Designing a minibinder against a cyanobacterial anti-sigma factor antagonist

A phenylalanine juts from a helix of the target, an anti-sigma factor antagonist from unclassified Acaryochloridaceae, offering a broad, nonpolar ring to a binding partner. Its partner here is a helical minibinder of 91 residues.

Target sequence: MSSTVIVLQPQNLLDGATSEILRQEINLALSQGADIILIDCQQLSYMDSSGLGSLVLALKSVREASCRLALCSLCPQVAFLFELTNTDQVFDIYVNRQAFDNHLQAT

Starting binder: SKFDKKKFAEKLDKAIDLYKNGSKEEKEKAFELILQLIYVGVKNNLGLEDLKKYGLVEEFREIVKNGMRNLYKKNGLDVEELEEFFKEIEQ

The predicted pose of the binder on its target:
Amino acid sequence: MSSTVIVLQPQNLLDGATSEILRQEINLALSQGADIILIDCQQLSYMDSSGLGSLVLALKSVREASCRLALCSLCPQVAFLFELTNTDQVFDIYVNRQAFDNHLQAT
Amino acid sequence: SKFDKKKFAEKLDKAIDLYKNGSKEEKEKAFELILQLIYVGVKNNLGLEDLKKYGLVEEFREIVKNGMRNLYKKNGLDVEELEEFFKEIEQ
Repeated sequence: MSSTVIVLQPQNLLDGATSEILRQEINLALSQGADIILIDCQQLSYMDSSGLGSLVLALKSVREASCRLALCSLCPQVAFLFELTNTDQVFDIYVNRQAFDNHLQAT
Repeated sequence: SKFDKKKFAEKLDKAIDLYKNGSKEEKEKAFELILQLIYVGVKNNLGLEDLKKYGLVEEFREIVKNGMRNLYKKNGLDVEELEEFFKEIEQ
């Protein structure tokens, strides 16, 4: 059982404009046959509501393609938005890249 | 960091009052200020439980959800799909 994991690293902030770019990268990863798309947020320091909405939209597209979407390394402000909106209940969120890698190996 | 919880609370209280009682333009400015204050607070280990002490969890949730709705509208997407998503995660 092998999985194709594509890792994307959004930088700085995720708002309406930059999240559109991220969604395009996600769609490209799907067309390339990704089984799992990991959004590594280590370099992401801020997200607004448009950014969160774009991730929810991307989640739908990723699931329709029978792919998984995961995030890791959320800064406190970004994690707060997920928690505030209860969207953390439906996103696969890992504390860091290593936690994701460990989980992937165990499965 | 020189985080002063008392000053933070005072600034948040003022911003919240302006949000609740201000003009449309003042509400918009207050919303942005509140987001900045939450950003600072979260960086200093304040979380959702601290926001609950101010009685504003539901108000902030709706502000963020409205921003998500606006994204859907601007992209010509079906807002009802987003509403069903919210219903699912809130059950």

That ring is the target's Phe80, which meets binder Ile38, Val42 and Leu51. The binder's fourth helix runs past target Leu84 and Gly53, while its fifth reaches Lys60 and Val90.

All structures and binding effects here are computed, and none has been tested experimentally. Each variant adds binder mutations to the incumbent, the best design so far, and is compared with it.

What happens with V57H and L71F? Binder Val57 grazes target Leu84, while Leu71 lies against target Ser50, Gly53 and Ser54.

Result: The predicted effect is positive, and both mutations enter the incumbent. His57 and Phe71 keep the same partners, and binder Tyr72 gains contact with target Gly53 and a hydrogen bond to the Leu57 backbone. A flat ring may suit the surface that glycine leaves open, though neither mutation is tested alone.

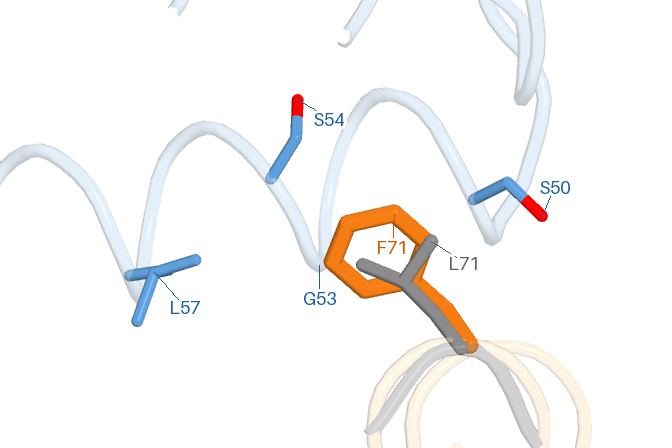
L71F beside target Ser50, Gly53 and Ser54, with the old side chain gray, the new one orange and target residues blue. Here and below, any dashes link polar atoms that lie close in one sampled model; only those that persist from model to model count as bonds in the text.

How do L77F and F85W fare? Binder Leu77 touches target Leu57, and Phe85 rests on target Val56, Thr87 and Val90.

Result: Predicted binding is essentially unchanged, so the incumbent stays. Phe77 additionally reaches target Arg23, and Trp85 reaches Leu59 and Phe91, while binder Ile89 loses target Thr87. More contact does not automatically bring an advantage.

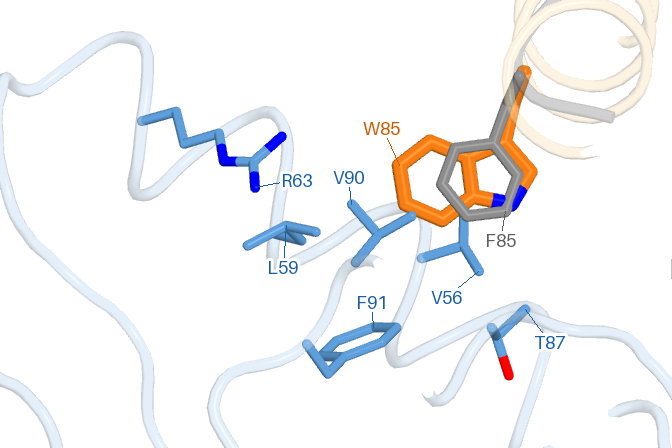
F85W with target Val56, Leu59, Thr87, Val90 and Phe91.

What do L48D and I89V do? Binder Leu48 contacts target Phe80, Glu83 and Leu84, while Ile89 meets target Asn86, Thr87 and Val90.

Result: The pair is predicted to diminish binding and is dropped. Val89 loses Thr87, and Asp48 gives up nonpolar packing while bringing a negative charge near Glu83. Repulsion there is a plausible cause.

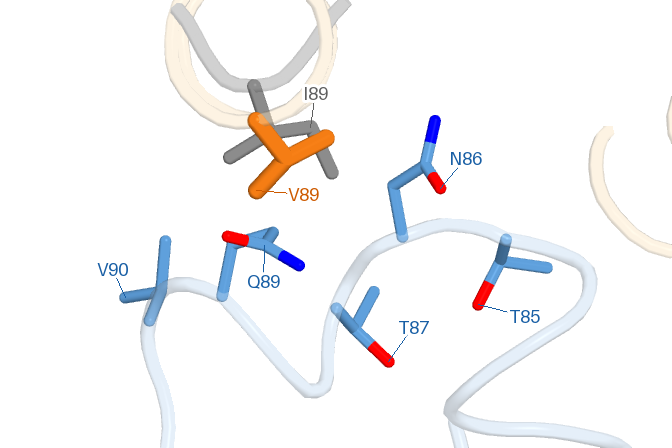
I89V near target Asn86, Thr87 and Val90.

What follows from F31I and F71L? Binder Phe31 only brushes target Ser49, and Phe71 covers target Ser50, Gly53 and Ser54.

Result: This variant is predicted to destabilize the complex greatly and is rejected. Both replacements keep their old neighbors, so the contacts explain little. The loss fits a preference for a ring at 71, but F31I may contribute.

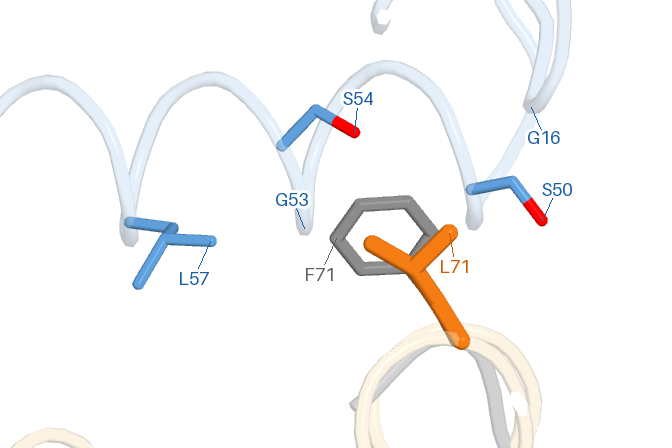
F71L against target Ser50, Gly53 and Ser54.

How does the complex respond to I38V and F60E? Binder Ile38 and Phe60 both touch target Phe80, and Phe60 also meets Leu84.

Result: The predicted effect is strongly negative, and the incumbent stands. No reliable binding arrangement emerges, so the new contacts are unknown. Shortening one side chain and charging another probably suits this greasy patch poorly.

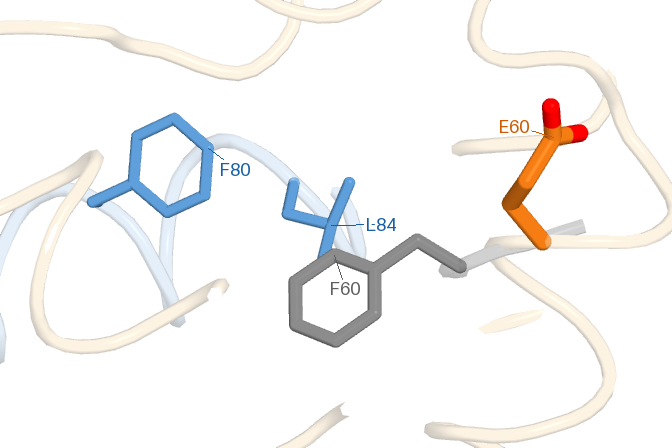
F60E near target Phe80 and Leu84, with the variant laid onto the earlier design's pose.

What about F60I with R61I? Binder Phe60 sits on target Phe80 and Leu84, while Arg61 lies against Leu84 and hydrogen-bonds to its backbone.

Result: Together they are predicted to stabilize the complex, and both are carried forward. Each isoleucine touches Leu84, while the hydrogen bond and position 60's contact with Phe80 disappear. Compact nonpolar side chains may fit well here, but neither mutation can be credited separately.

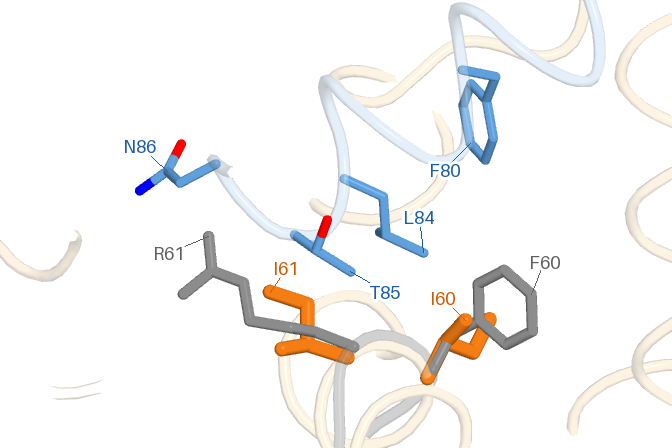
F60I and R61I around target Phe80, Leu84 and Thr85.

What comes of L46M and Y72E? Binder Leu46 skims target Phe80, and Tyr72 touches target Gly53 while hydrogen-bonding to the Leu57 backbone.

Result: The pair is predicted to diminish binding sharply and is discarded. The binder's placement becomes uncertain. Glutamate lacks tyrosine's ring and hydrogen-bond-donating hydroxyl, a likely problem, although L46M may share the blame.

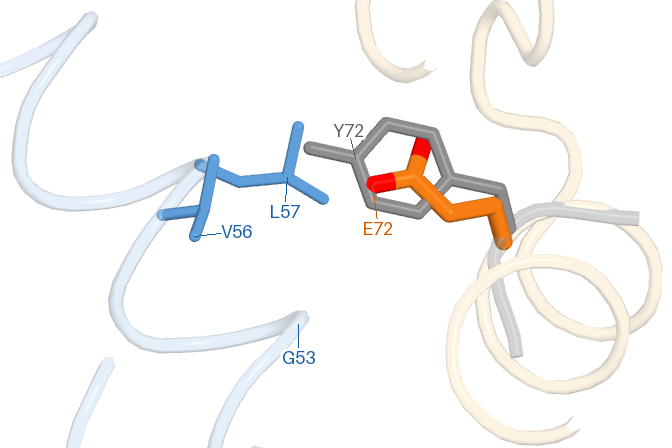
Y72E near target Gly53, Val56 and Leu57.

What does I89V do alone? Binder Ile89 contacts target Asn86, Thr87 and Val90.

Result: The predicted effect is neutral, leaving the incumbent in place. Val89 loses Thr87, while binder Glu88 picks up target Val90. This tolerance points to L48D as the likelier liability in their earlier pairing.

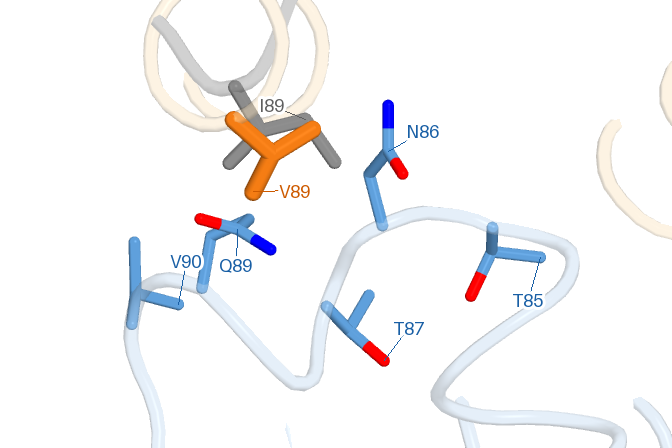
I89V with target Asn86, Thr87 and Val90.

How does Q36R fare? Binder Gln36 has no consistent contact with the target.

Result: Predicted binding hardly moves, and the mutation is not kept. Arg36 also finds no lasting partner, so its charge presumably has little to act on.

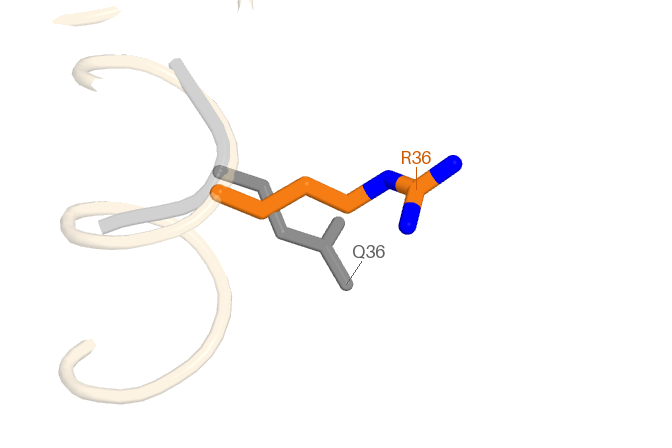
Q36R, with no target residue close enough to be drawn.

What happens when L35I joins I89V? Binder Leu35 lightly touches target Tyr46 and Asp48, and Ile89 meets target Asn86, Thr87 and Val90.

Result: The predicted effect is negative, so both are dropped. Ile35 retains only a glancing contact with Tyr46, and Val89 again loses Thr87. Since I89V alone is neutral, suspicion falls on L35I.

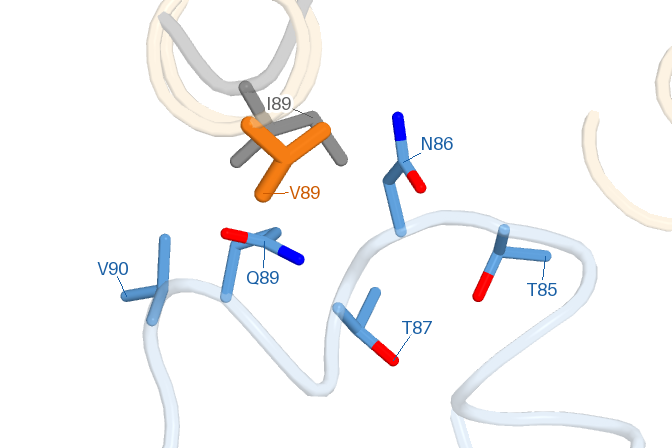
I89V alongside target Asn86, Thr87 and Val90.

And L35I by itself? Binder Leu35 sits at the fringe of target Tyr46 and Asp48.

Result: It is predicted to destabilize the complex and is rejected. Ile35 presses closer to Tyr46 and leaves Asp48, while binder Val64 gains a backbone hydrogen bond to target Ser49. These contacts do not explain the loss; isoleucine's branch near the backbone may sit awkwardly at this helical position.

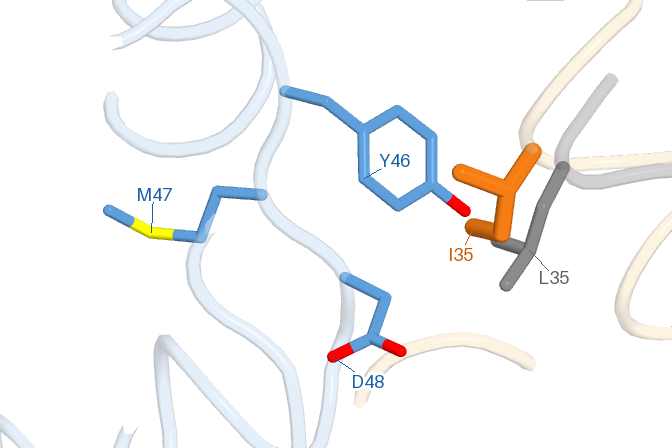
L35I beside target Tyr46, Met47 and Asp48.

What does Y39D do? Binder Tyr39 lies against target Tyr46 and Gln77.

Result: No clear change in binding is predicted, and the incumbent remains. Asp39 keeps both partners, suggesting that this partly polar spot does not need a ring.

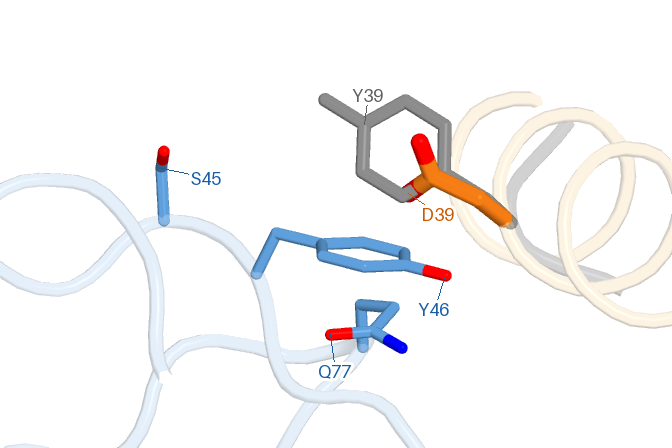
Y39D with target Ser45, Tyr46 and Gln77.

How do L48D and F85Y behave together? Binder Leu48 meets target Phe80, Glu83 and Leu84, while Phe85 meets target Val56, Thr87 and Val90.

Result: The predicted effect is severely negative, and neither is kept. Asp48 again sits near the like charge of Glu83. Tyr85 hydrogen-bonds to Thr87, which binder Ile89 no longer touches. Charge repulsion probably contributes, and a hydroxyl among nonpolar residues may add a cost.

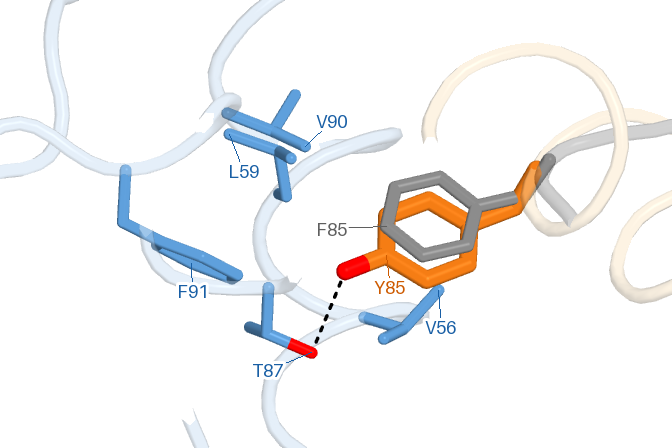
F85Y among target Val56, Thr87 and Val90.

What about L48I? Binder Leu48 rests on target Phe80, Glu83 and Leu84.

Result: The predicted effect is negligible, so leucine stays. Ile48 preserves those contacts, suggesting that nonpolar character matters more here than exact shape.

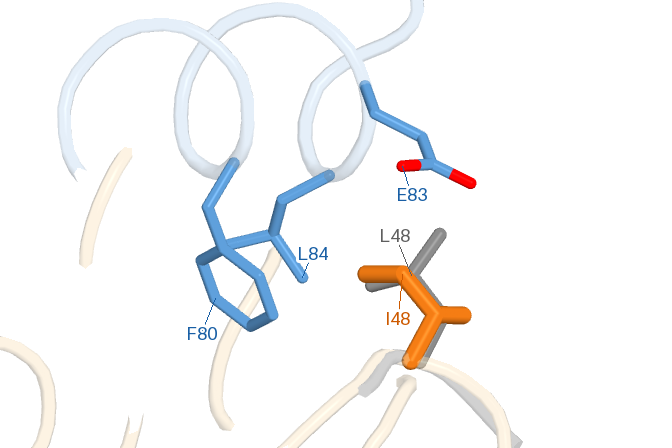
L48I against target Phe80, Glu83 and Leu84.

What follows from V42I and E81R? Binder Val42 touches target Pro76, Gln77 and Phe80, and Glu81 forms a salt bridge with target Lys60.

Result: This variant is predicted to diminish binding substantially and is set aside. Ile42 keeps the same neighbors, while Arg81 pairs with target Glu64 instead. The new bridge may be a poor substitute for the one to Lys60, though crowding by Ile42 is also possible.

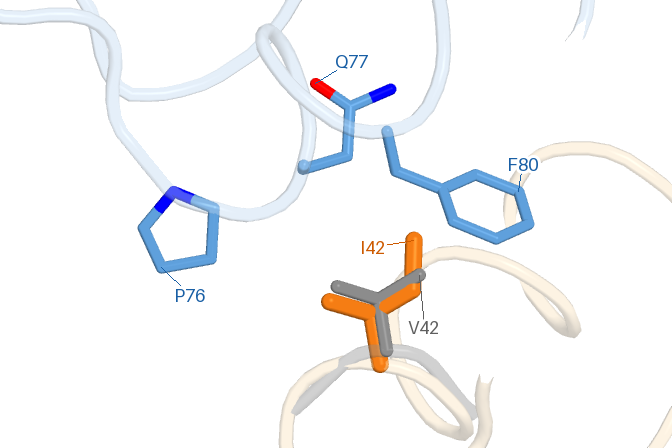
V42I beside target Pro76, Gln77 and Phe80.

How does F85L fare? Binder Phe85 contacts target Val56, Thr87 and Val90.

Result: Predicted stability stays about level, and the incumbent is retained. Leu85 loses Thr87 but keeps both valines, while binder Ile89 loses target Val90. A smaller nonpolar side chain appears sufficient.

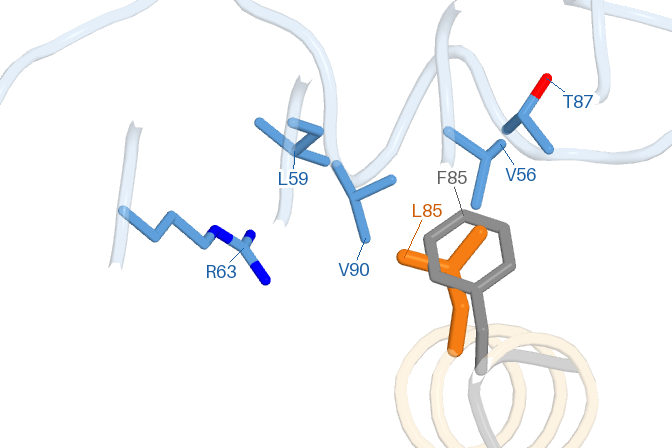
F85L near target Val56, Thr87 and Val90.

What do F71W and E81D do? Binder Phe71 covers target Ser50, Gly53 and Ser54, and Glu81 pairs with target Lys60.

Result: The predicted effect is neutral, and neither is adopted. Trp71 extends to target Leu57, and Asp81 maintains the salt bridge. Keeping a ring and a negative charge seems to preserve what these positions provide.

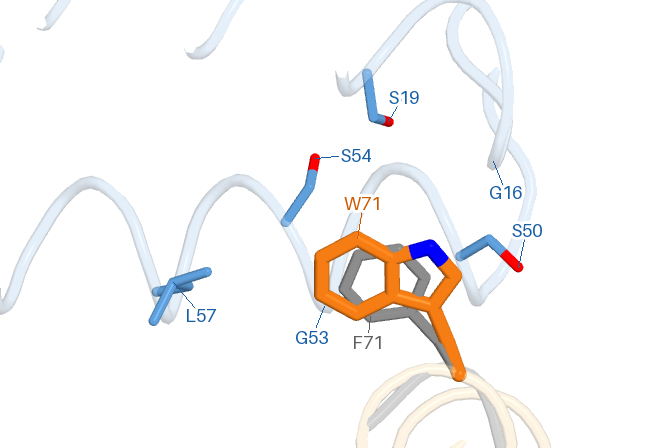
F71W over target Ser50, Gly53, Ser54 and Leu57.

What happens with I61K? Binder Ile61 leans on target Leu84.

Result: The mutation is predicted to boost binding and joins the incumbent. Lys61 still touches Leu84, so the contacts do not reveal why. Its hydrocarbon stem may supply the packing while its charged tip stays in water.

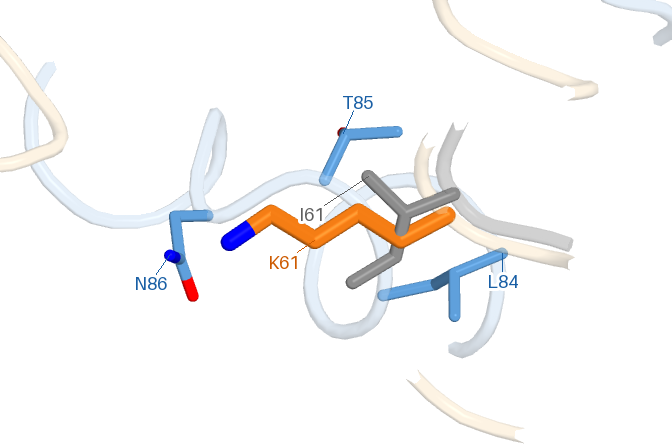
I61K next to target Leu84, Thr85 and Asn86.

This design is the best overall. It carries V57H, F60I, R61K and L71F relative to the start, with far better predicted binding and a confidently modeled interface.

Final binder: SKFDKKKFAEKLDKAIDLYKNGSKEEKEKAFELILQLIYVGVKNNLGLEDLKKYGLHEEIKEIVKNGMRNFYKKNGLDVEELEEFFKEIEQ

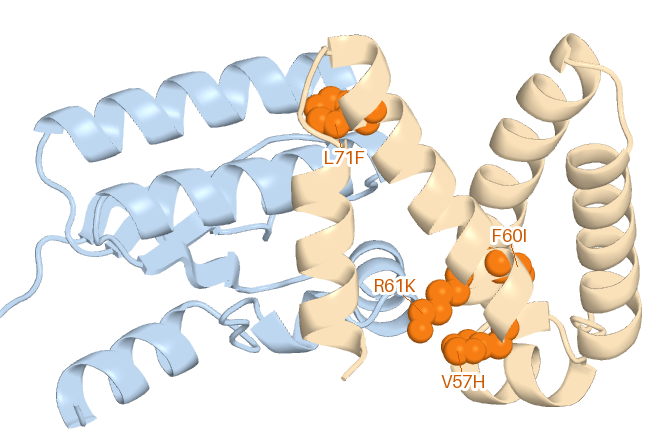
The whole final complex, with the target pale blue, the binder pale orange and side chains that differ from the start as orange spheres.

For this target, the predictions favor nonpolar cover over its Phe80 and Leu84, supplied by binder Ile38, Val42, Leu48, Leu51, Ile60 and Val64, with lysine alongside at 61. Around target Gly53, the favored design places Met68, an aromatic ring at 71 and Tyr72, which hydrogen-bonds to the target's Leu57 backbone. An acidic side chain at binder position 81 complements target Lys60, and nonpolar residues of various sizes at 85 and 89 serve the patch around target Val56 and Val90. Binder positions 36 and 39 appear tolerant.

The predictions disfavor isoleucine at binder position 35. On evidence from paired mutations only, they also argue against acidic residues at 48, 60 or 72, arginine at 81 and giving up the ring at 71.